Design review: a nanobody against a NUDIX hydrolase from Saprospirales

Target, NUDIX hydrolase (possibly one domain of a longer protein): MVILRHQQHFLLLKRIKPPYVGSYLPVGGKLEPFEDPRTAAIRELKEETGLEITALKYGGSLMESSPIDYNWQCNIYIADIDFIVPPPCPEGDLEWIAFADVPNVPTPPTDFTVYQYLMEEKPFAFNAVYDAEMNLVFMDEELTGIRILG
Starting binder, a 124-residue nanobody: QVQLQESGGGLVQTGGSLRLSCKASGRSPSAYDMAWSRQAPGKQREFVASINHSGSYTYYSGSVKGRFTVSRDNAKETVYLQMNDLKPEDSAVYYCAAWPLGSFSPYSDDYTYWGRGTQVTVSS

Predicted complex (target, then binder):
Amino acid sequence: MVILRHQQHFLLLKRIKPPYVGSYLPVGGKLEPFEDPRTAAIRELKEETGLEITALKYGGSLMESSPIDYNWQCNIYIADIDFIVPPPCPEGDLEWIAFADVPNVPTPPTDFTVYQYLMEEKPFAFNAVYDAEMNLVFMDEELTGIRILG
Amino acid sequence: QVQLQESGGGLVQTGGSLRLSCKASGRSPSAYDMAWSRQAPGKQREFVASINHSGSYTYYSGSVKGRFTVSRDNAKETVYLQMNDLKPEDSAVYYCAAWPLGSFSPYSDDYTYWGRGTQVTVSS
Repeated sequence: MVILRHQQHFLLLKRIKPPYVGSYLPVGGKLEPFEDPRTAAIRELKEETGLEITALKYGGSLMESSPIDYNWQCNIYIADIDFIVPPPCPEGDLEWIAFADVPNVPTPPTDFTVYQYLMEEKPFAFNAVYDAEMNLVFMDEELTGIRILG
Repeated sequence: QVQLQESGGGLVQTGGSLRLSCKASGRSPSAYDMAWSRQAPGKQREFVASINHSGSYTYYSGSVKGRFTVSRDNAKETVYLQMNDLKPEDSAVYYCAAWPLGSFSPYSDDYTYWGRGTQVTVSS
């Protein structure tokens, strides 16, 4: 997963394909076999946007689990880029979102906390646990041991 | 596991209407975002319409916008596709799909659940 930043703005993808249609998410994807997470982030960014950006900072991790068939771990990178006119993307519309506007756009439940930590340049390893209805039960920040949500 | 069963397909004349249903079983559909896709013989599956878990947001492909309406009744665990002003090019197998509401569901097909499909045939 890669979050693109210019000054006080993120370049986020407003999805037009399920799931989370109408919500603002980072660009990203699944690892290929034998691929490290940094290489995967660079590849997915190029595939979805055409951008060839290799200077990535490691932002942190987000782990998600549930008692159902949903279990996921993600490495989150951030790239500081110059301003660009958002390129076309087959998965949706790329939009520059000001940090002040992030609370006002639809996001997945845990992504808001990720954006807050990135805005504050705080490291994170989030552990998010869902119930069988996919309601967030709690989220802990594992580096500090602090309960963030729940 | 969530299981999806489409129904309501059939043969209809050009200009006619059909209402498709997608019933979820095993798990509450309120835990899922839902969509309709279709596939005509010899063609790739194409997106038709989607609806978020609460029903508050919907999206339509350009080919169906203004003619089709997606809706959901979470108490009945069912998603609907109302198809009006049907055209021969709407003939296809219609599939419903579900995605769990995790932050990373958009990034992998591993958590996408598909129904078996229902045939819609529009005669001229």

The site was an exposed patch built from several parts of the target. A loop ran through I16, P18, P19, Y20 and V21, and a second turn held P26, G28, G29 and K30. Beside them lay a strand surface with E64, Y70 and W72, a helix end at T110 and D111, and the chain's last residues around M134. The patch was mostly proline, aromatic and aliphatic, with a few charges at its edges. Binder residues are numbered sequentially along the chain, not by an antibody scheme.

In the starting binder, CDR3 did most of the work. W99 lay against P18 and P19, L101 against Y20, and F104 against M1, L62 and C74. S103 hydrogen-bonded to E64 and T110, and Y107 covered G28 and G29. From CDR2, Y57 and Y59 leaned on V21. The structures and the binding outcomes described here were all computed, and none was measured in a laboratory.

The first candidate combined Y59W + F104L + Y113F. Predicted annotation for Y59W + F104L + Y113F: affinity-neutral, so the starting design stayed the current lead. Y59 had touched I16 and V21, while W59 kept only I16. F104 had rested on M1, L62 and C74, and L104 turned to Y20, L62 and E64. Residue 113 had no steady target contact in either form. The trade at 104 was one greasy side chain for another, which may be why little changed.

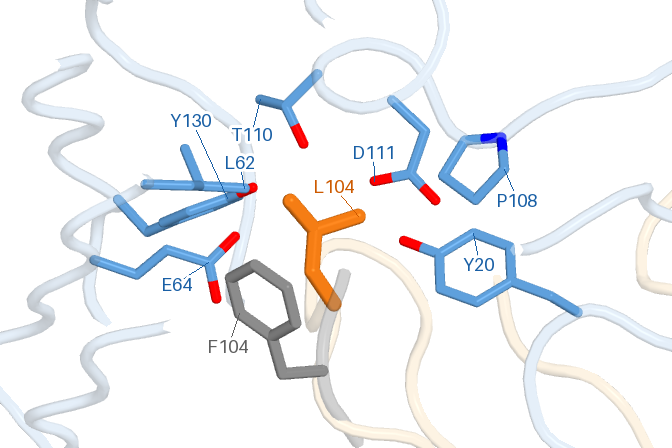
F104L, with the old side chain in gray, the new one in orange and target residues Y20, L62, E64, P108, T110, D111 and Y130 in blue. Here and below, any dashes link polar atoms that lie close in one sampled model; the text follows the consensus of the predictions, so the two can differ.

The second candidate carried S103D + Y111F. This variant was predicted to bind the target less avidly than the current lead, and it was dropped. S103 had hydrogen-bonded through its side chain to E64 and T110, and Y111 had lain against D69 and Y70. The model gave no reliable placement for the new side chains, so their contacts could not be read. An aspartate near E64 would bring two negative charges together, a plausible cost, though Y111F was not tested apart from it.

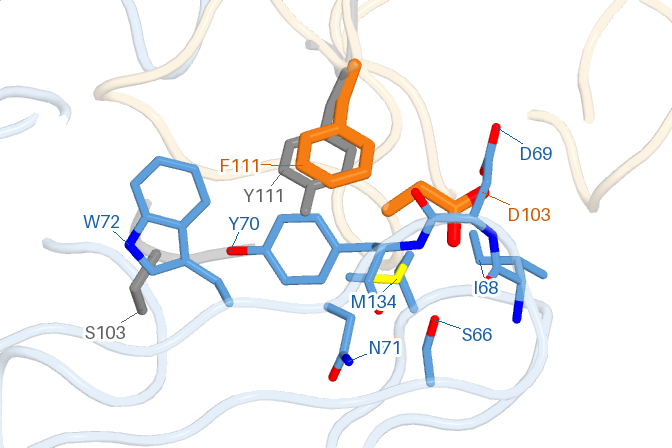
S103D and Y111F laid onto the earlier design's pose, with target residues S66, I68, D69, Y70, N71, W72 and M134.

Next came W99Y + G102L. Tagged W99Y + G102L, the binder was modelled as binding the target more readily, and both mutations entered the current lead. Y99 kept the contacts of W99 with P18 and P19. G102 had made only marginal contact with the target, whereas L102 lay against Y70, Y130 and M134. The added greasy surface at 102 is a likely contributor, but the pair was never separated.

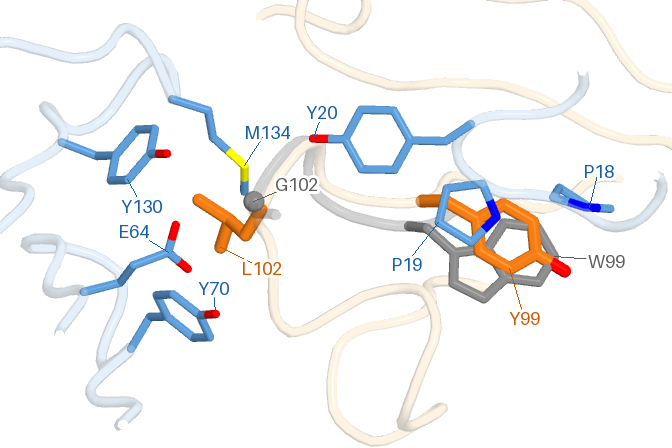
G102L and W99Y, with target residues P18, P19, Y20, E64, Y70, Y130 and M134.

F104G + P106A was then evaluated. This binder was predicted to bind much more strongly than the current lead, and it replaced it. F104 had covered K30, Y70 and W72. G104 gave up that packing but kept its backbone hydrogen bond to Y70. P106 had touched R15, P19, Y20 and L25, and A106 kept only R15 and P19. Elsewhere, P100 and L102 both reached I68, and the Y111 side chain hydrogen-bonded to the backbone of N71. Less bulk in the loop may have let its neighbors settle better, but the two mutations cannot be credited individually.

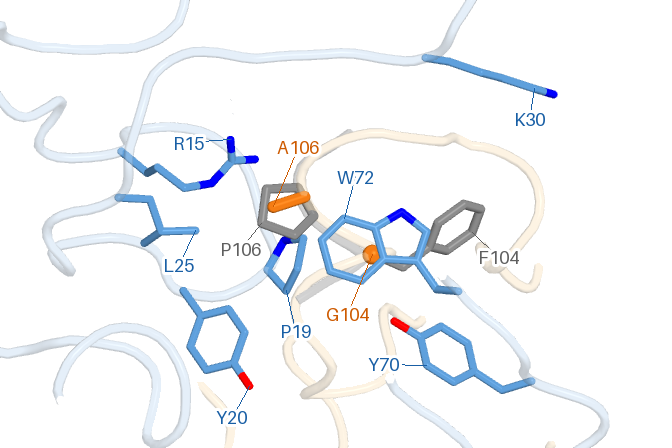
P106A and F104G, with target residues R15, P19, Y20, L25, K30, Y70 and W72.

The following candidate put bulk back with L102Y + G104I. Predicted annotation for L102Y + G104I: affinity-reducing, and the lead was kept. Y102 gained a hydrogen bond to S66 but lost the backbone hydrogen bond to Y20 and the contact with Y130. I104 packed against Y70 and W72, while the backbone bond from 104 to Y70 disappeared. The extra side-chain contacts may not have repaid those losses, though the two mutations were not told apart.

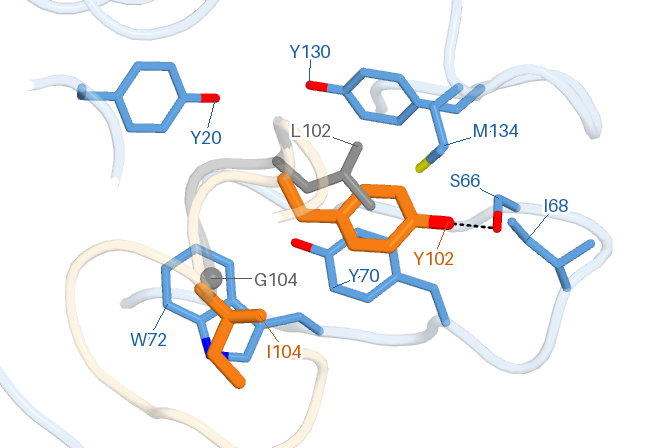
L102Y and G104I, with target residues Y20, S66, I68, Y70, W72, Y130 and M134.

Y111L was tried alone. The Y111L variant was predicted to bind the target less avidly than the current lead, and it was not adopted. Y111 had packed on Y70 and hydrogen-bonded to the backbone of N71. L111 still packed on Y70 and added W72, but leucine has no hydroxyl with which to keep the hydrogen bond. That loss is a reasonable explanation for the decline.

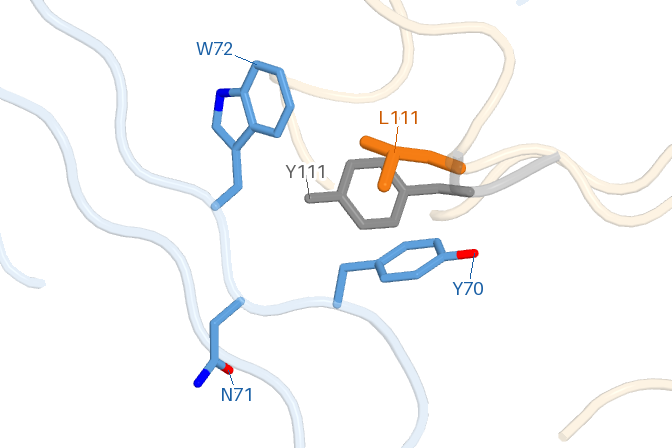
Y111L, with target residues Y70, N71 and W72.

A35I + L101F + S105L enlarged three positions at once. Tagged A35I + L101F + S105L, the binder was predicted to bind the target far less readily, and the lead stood. In the lead, A35 met P18, L101 met Y20 and M134 and made a backbone hydrogen bond to Y20, and S105 sat against P19. The variant's pose was too uncertain to show what replaced these contacts. Added bulk in a closely fitted region is a possible cause, but the three mutations cannot be ranked.

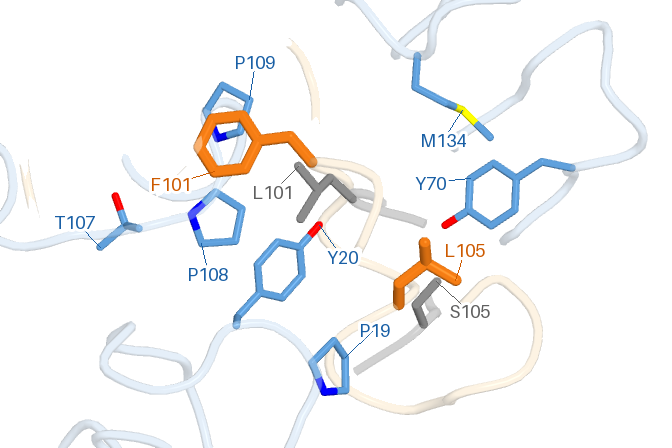
L101F and S105L, with target residues P19, Y20, Y70, T107, P108, P109 and M134.

S105F + Y111E was the next candidate evaluated. This binder was expected to bind much more weakly than the current lead, which was retained. S105 had touched P19, and Y111 had packed on Y70 and bonded to the N71 backbone. Once again the modelled pose could not be trusted for contacts. E111 would replace an aromatic ring with a negative charge beside Y70, which seems a poor exchange, yet S105F may share the blame.

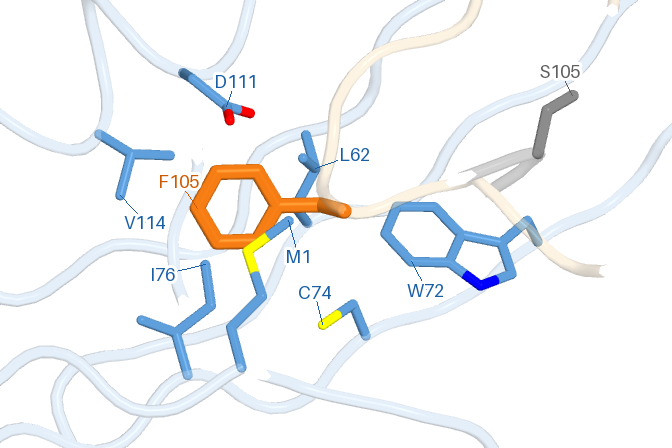
S105F laid onto the earlier design's pose, with target residues M1, L62, W72, C74, I76, D111 and V114.

Then came Y59R + A106F + Y107H. Predicted annotation for Y59R + A106F + Y107H: strongly affinity-reducing, so nothing was carried forward. R59 kept the contact with I16. F106 reached R15, P19, Y20 and L25, more than A106 had touched. H107 stayed over G28, G29 and W72 but lost M1, and its side-chain hydrogen bonding moved from the backbone of P26 to that of G28 and G29. Around them, A35 lost P18 and L102 lost I68. The larger ring at 106 may have disturbed its neighbors, but the trio leaves the cause open.

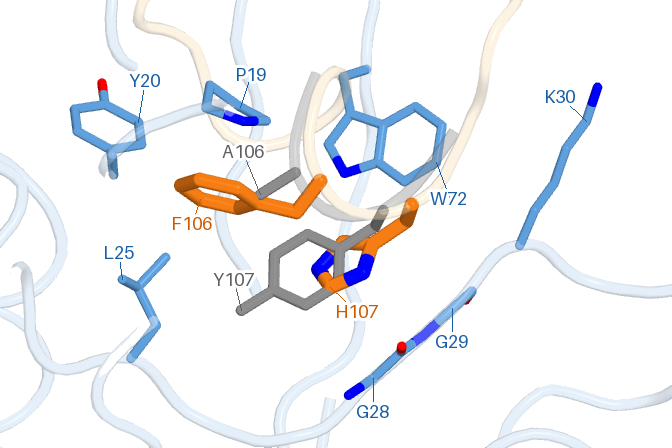
Y107H and A106F, with target residues P19, Y20, L25, G28, G29, K30 and W72.

Y107W was tested by itself. The Y107W variant was predicted to bind the target less avidly than the current lead, and Y107 was kept. Y107 had packed on M1, G28, G29 and W72 and hydrogen-bonded to the backbone of P26. W107 lost that bond and M1, and spread over L25, P26 and V27 as well as G28, G29 and W72. Meanwhile A35 lost P18, P100 lost M134 and L102 lost I68. The larger ring may have come at its neighbors' expense.

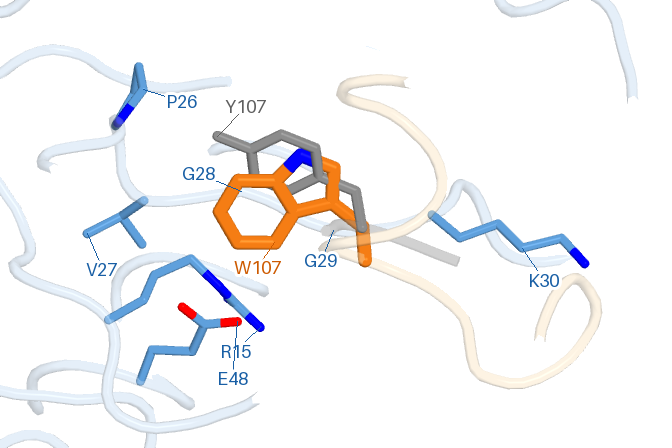
Y107W, with target residues R15, P26, V27, G28, G29, K30 and E48.

The same mutation returned in company, as A31S + P100L + Y107W. Tagged A31S + P100L + Y107W, the binder was predicted to bind the target more readily, and all three mutations joined the lead. S31 kept the contacts of A31 with E133 and M134. L100 held M134 but gave up I68. W107 packed on G28, G29 and W72, again without the bond to P26. R27 gained a hydrogen bond to the backbone of A132. Since Y107W alone had scored as a loss, its companions evidently mattered, but the contacts do not show which one.

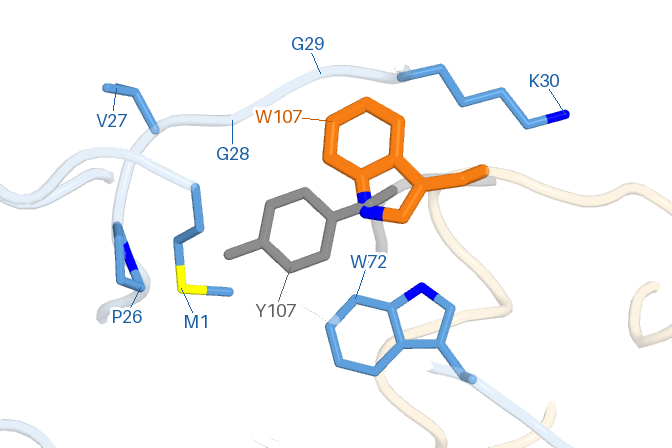
Y107W in the triple mutant, with target residues M1, P26, V27, G28, G29, K30 and W72.

S103M followed as a single mutation. Evaluated on its own, this binder was predicted to bind more strongly than the current lead, and M103 was carried forward. S103 had hydrogen-bonded to E64 through its side chain and to E64 and Y70 through its backbone. M103 kept the backbone bond to E64 and packed on M1, Y20, L25, E64, P108 and D111. W107 also gained M1 and a hydrogen bond to the G28 backbone. A long, greasy side chain probably suited this mixed pocket better than a small polar one.

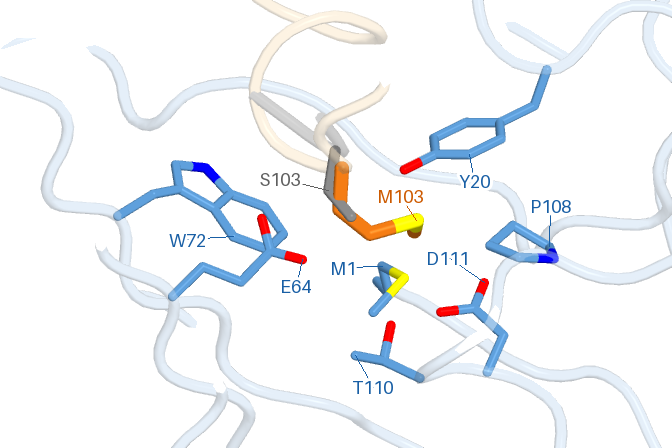
S103M, with target residues M1, Y20, E64, W72, P108, T110 and D111.

Y99F removed a single hydroxyl. Predicted annotation for Y99F: affinity-neutral, and the lead kept Y99. Both Y99 and F99 packed on P18 and P19. The hydroxyl had made no listed contact with the target, which fits the lack of change.

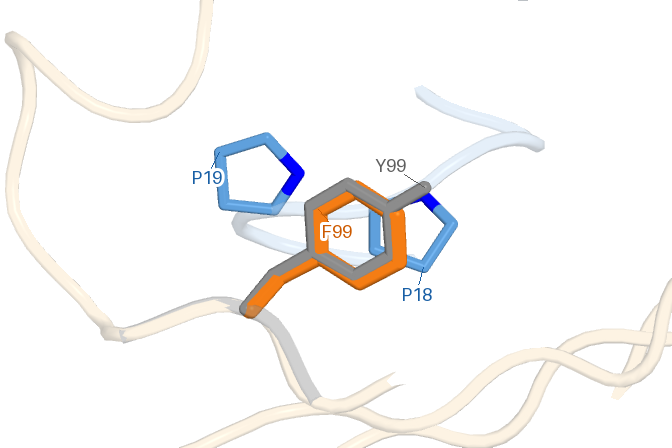
Y99F, with target residues P18 and P19.

Y99F then reappeared with L102W. The Y99F + L102W variant was predicted to bind the target far less avidly than the current lead, and it was rejected. F99 again kept P18 and P19. L102 had packed on Y70, Y130 and M134 and made a backbone hydrogen bond to Y20. W102 kept the packing and added S66 and I68, but lost that bond, while S31 lost E133 and F47 lost I16. With Y99F neutral alone, the drop points to L102W, whose ring was perhaps too large for the space.

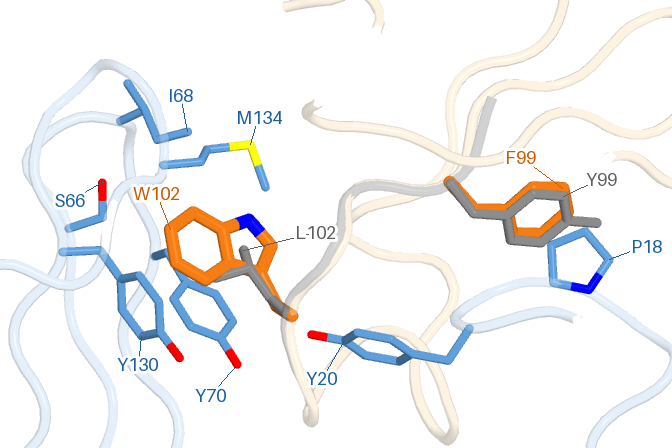
L102W and Y99F, with target residues P18, Y20, S66, I68, Y70, Y130 and M134.

G104S was a small change at a position already altered. Tagged G104S, the binder was predicted to bind the target less readily, and G104 stayed. The glycine had made a backbone hydrogen bond to Y70. S104 replaced it with a side-chain hydrogen bond to Y70 and packed on Y70 and W72, while M103 lost M1. Even a small side chain may have cost the loop its preferred fit.

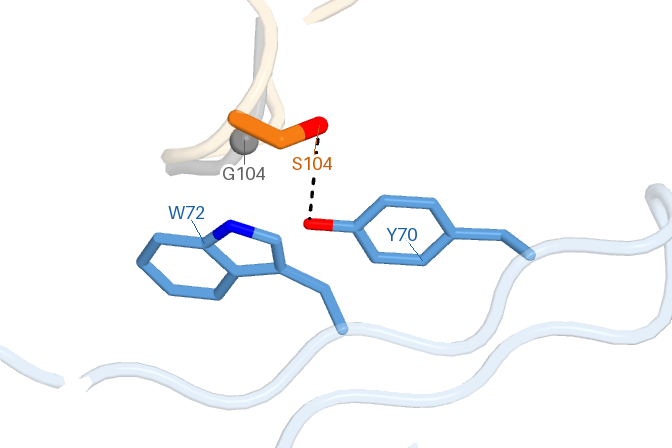
G104S, with target residues Y70 and W72.

N52W + W107T was also evaluated. This binder was predicted to bind much more weakly than the current lead, and neither mutation was kept. N52 had touched V21, and W107 had packed on M1, G28, G29 and W72 with a hydrogen bond to the G28 backbone. No dependable contacts could be read for the variant. Threonine is too small to cover what tryptophan covered, a likely part of the loss, although N52W was not tested separately.

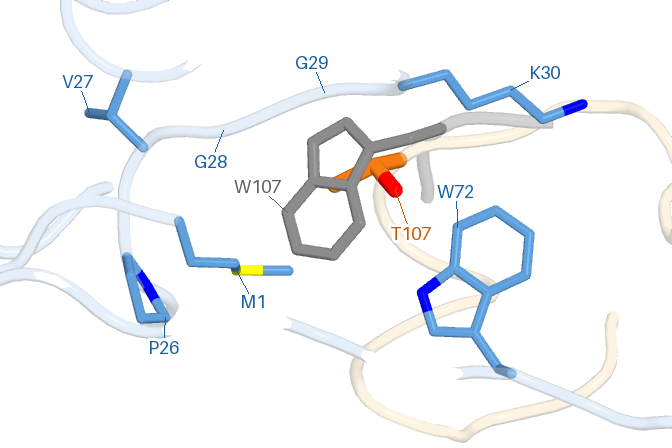
W107T, with target residues M1, P26, V27, G28, G29, K30 and W72.

The overall best was therefore the lead that had taken up S103M. It carried A31S, W99Y, P100L, G102L, S103M, F104G, P106A and Y107W, and was predicted to bind far better than the starting design.

Best design: QVQLQESGGGLVQTGGSLRLSCKASGRSPSSYDMAWSRQAPGKQREFVASINHSGSYTYYSGSVKGRFTVSRDNAKETVYLQMNDLKPEDSAVYYCAAYLLLMGSAWSDDYTYWGRGTQVTVSS

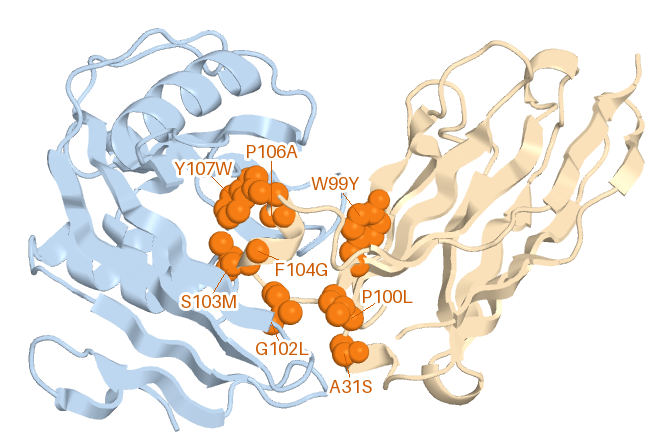
The whole complex, with the target in pale blue, the binder in pale orange and the side chains changed from the start as orange spheres.

For this target, the predictions favored a CDR3 that was greasy at chosen points and small between them. Position 103 gave the clearest lesson: methionine, tested alone, improved on serine among M1, Y20, L25, E64 and P108. At 102, leucine suited Y70, Y130 and M134. Tryptophan there looked harmful, and tyrosine did worse in a pair. Position 99 called for an aromatic ring against P18 and P19, with tyrosine and phenylalanine equivalent.

The small positions mattered as much. Glycine was favored at 104, where serine alone was worse and isoleucine did worse in a pair. Alanine at 106 and serine at 105 sat by P19, and larger replacements appeared only in losing combinations. The same caution covers A35, L101 and N52. Y111 was best left as tyrosine beside Y70, since leucine alone was worse, and phenylalanine and glutamate each did worse in a pair.

Position 107 favored a broad aromatic over G28, G29 and W72, but tryptophan helped only alongside A31S and P100L, so it should be judged with its neighbors. More contacts did not guarantee a better prediction: several bulky side chains touched more of the target and still did worse. The predictions advise against adding bulk at 104 to 106, and give tentative warnings against acidic residues at 103 and 111. Whether any of these designs truly binds remains unknown.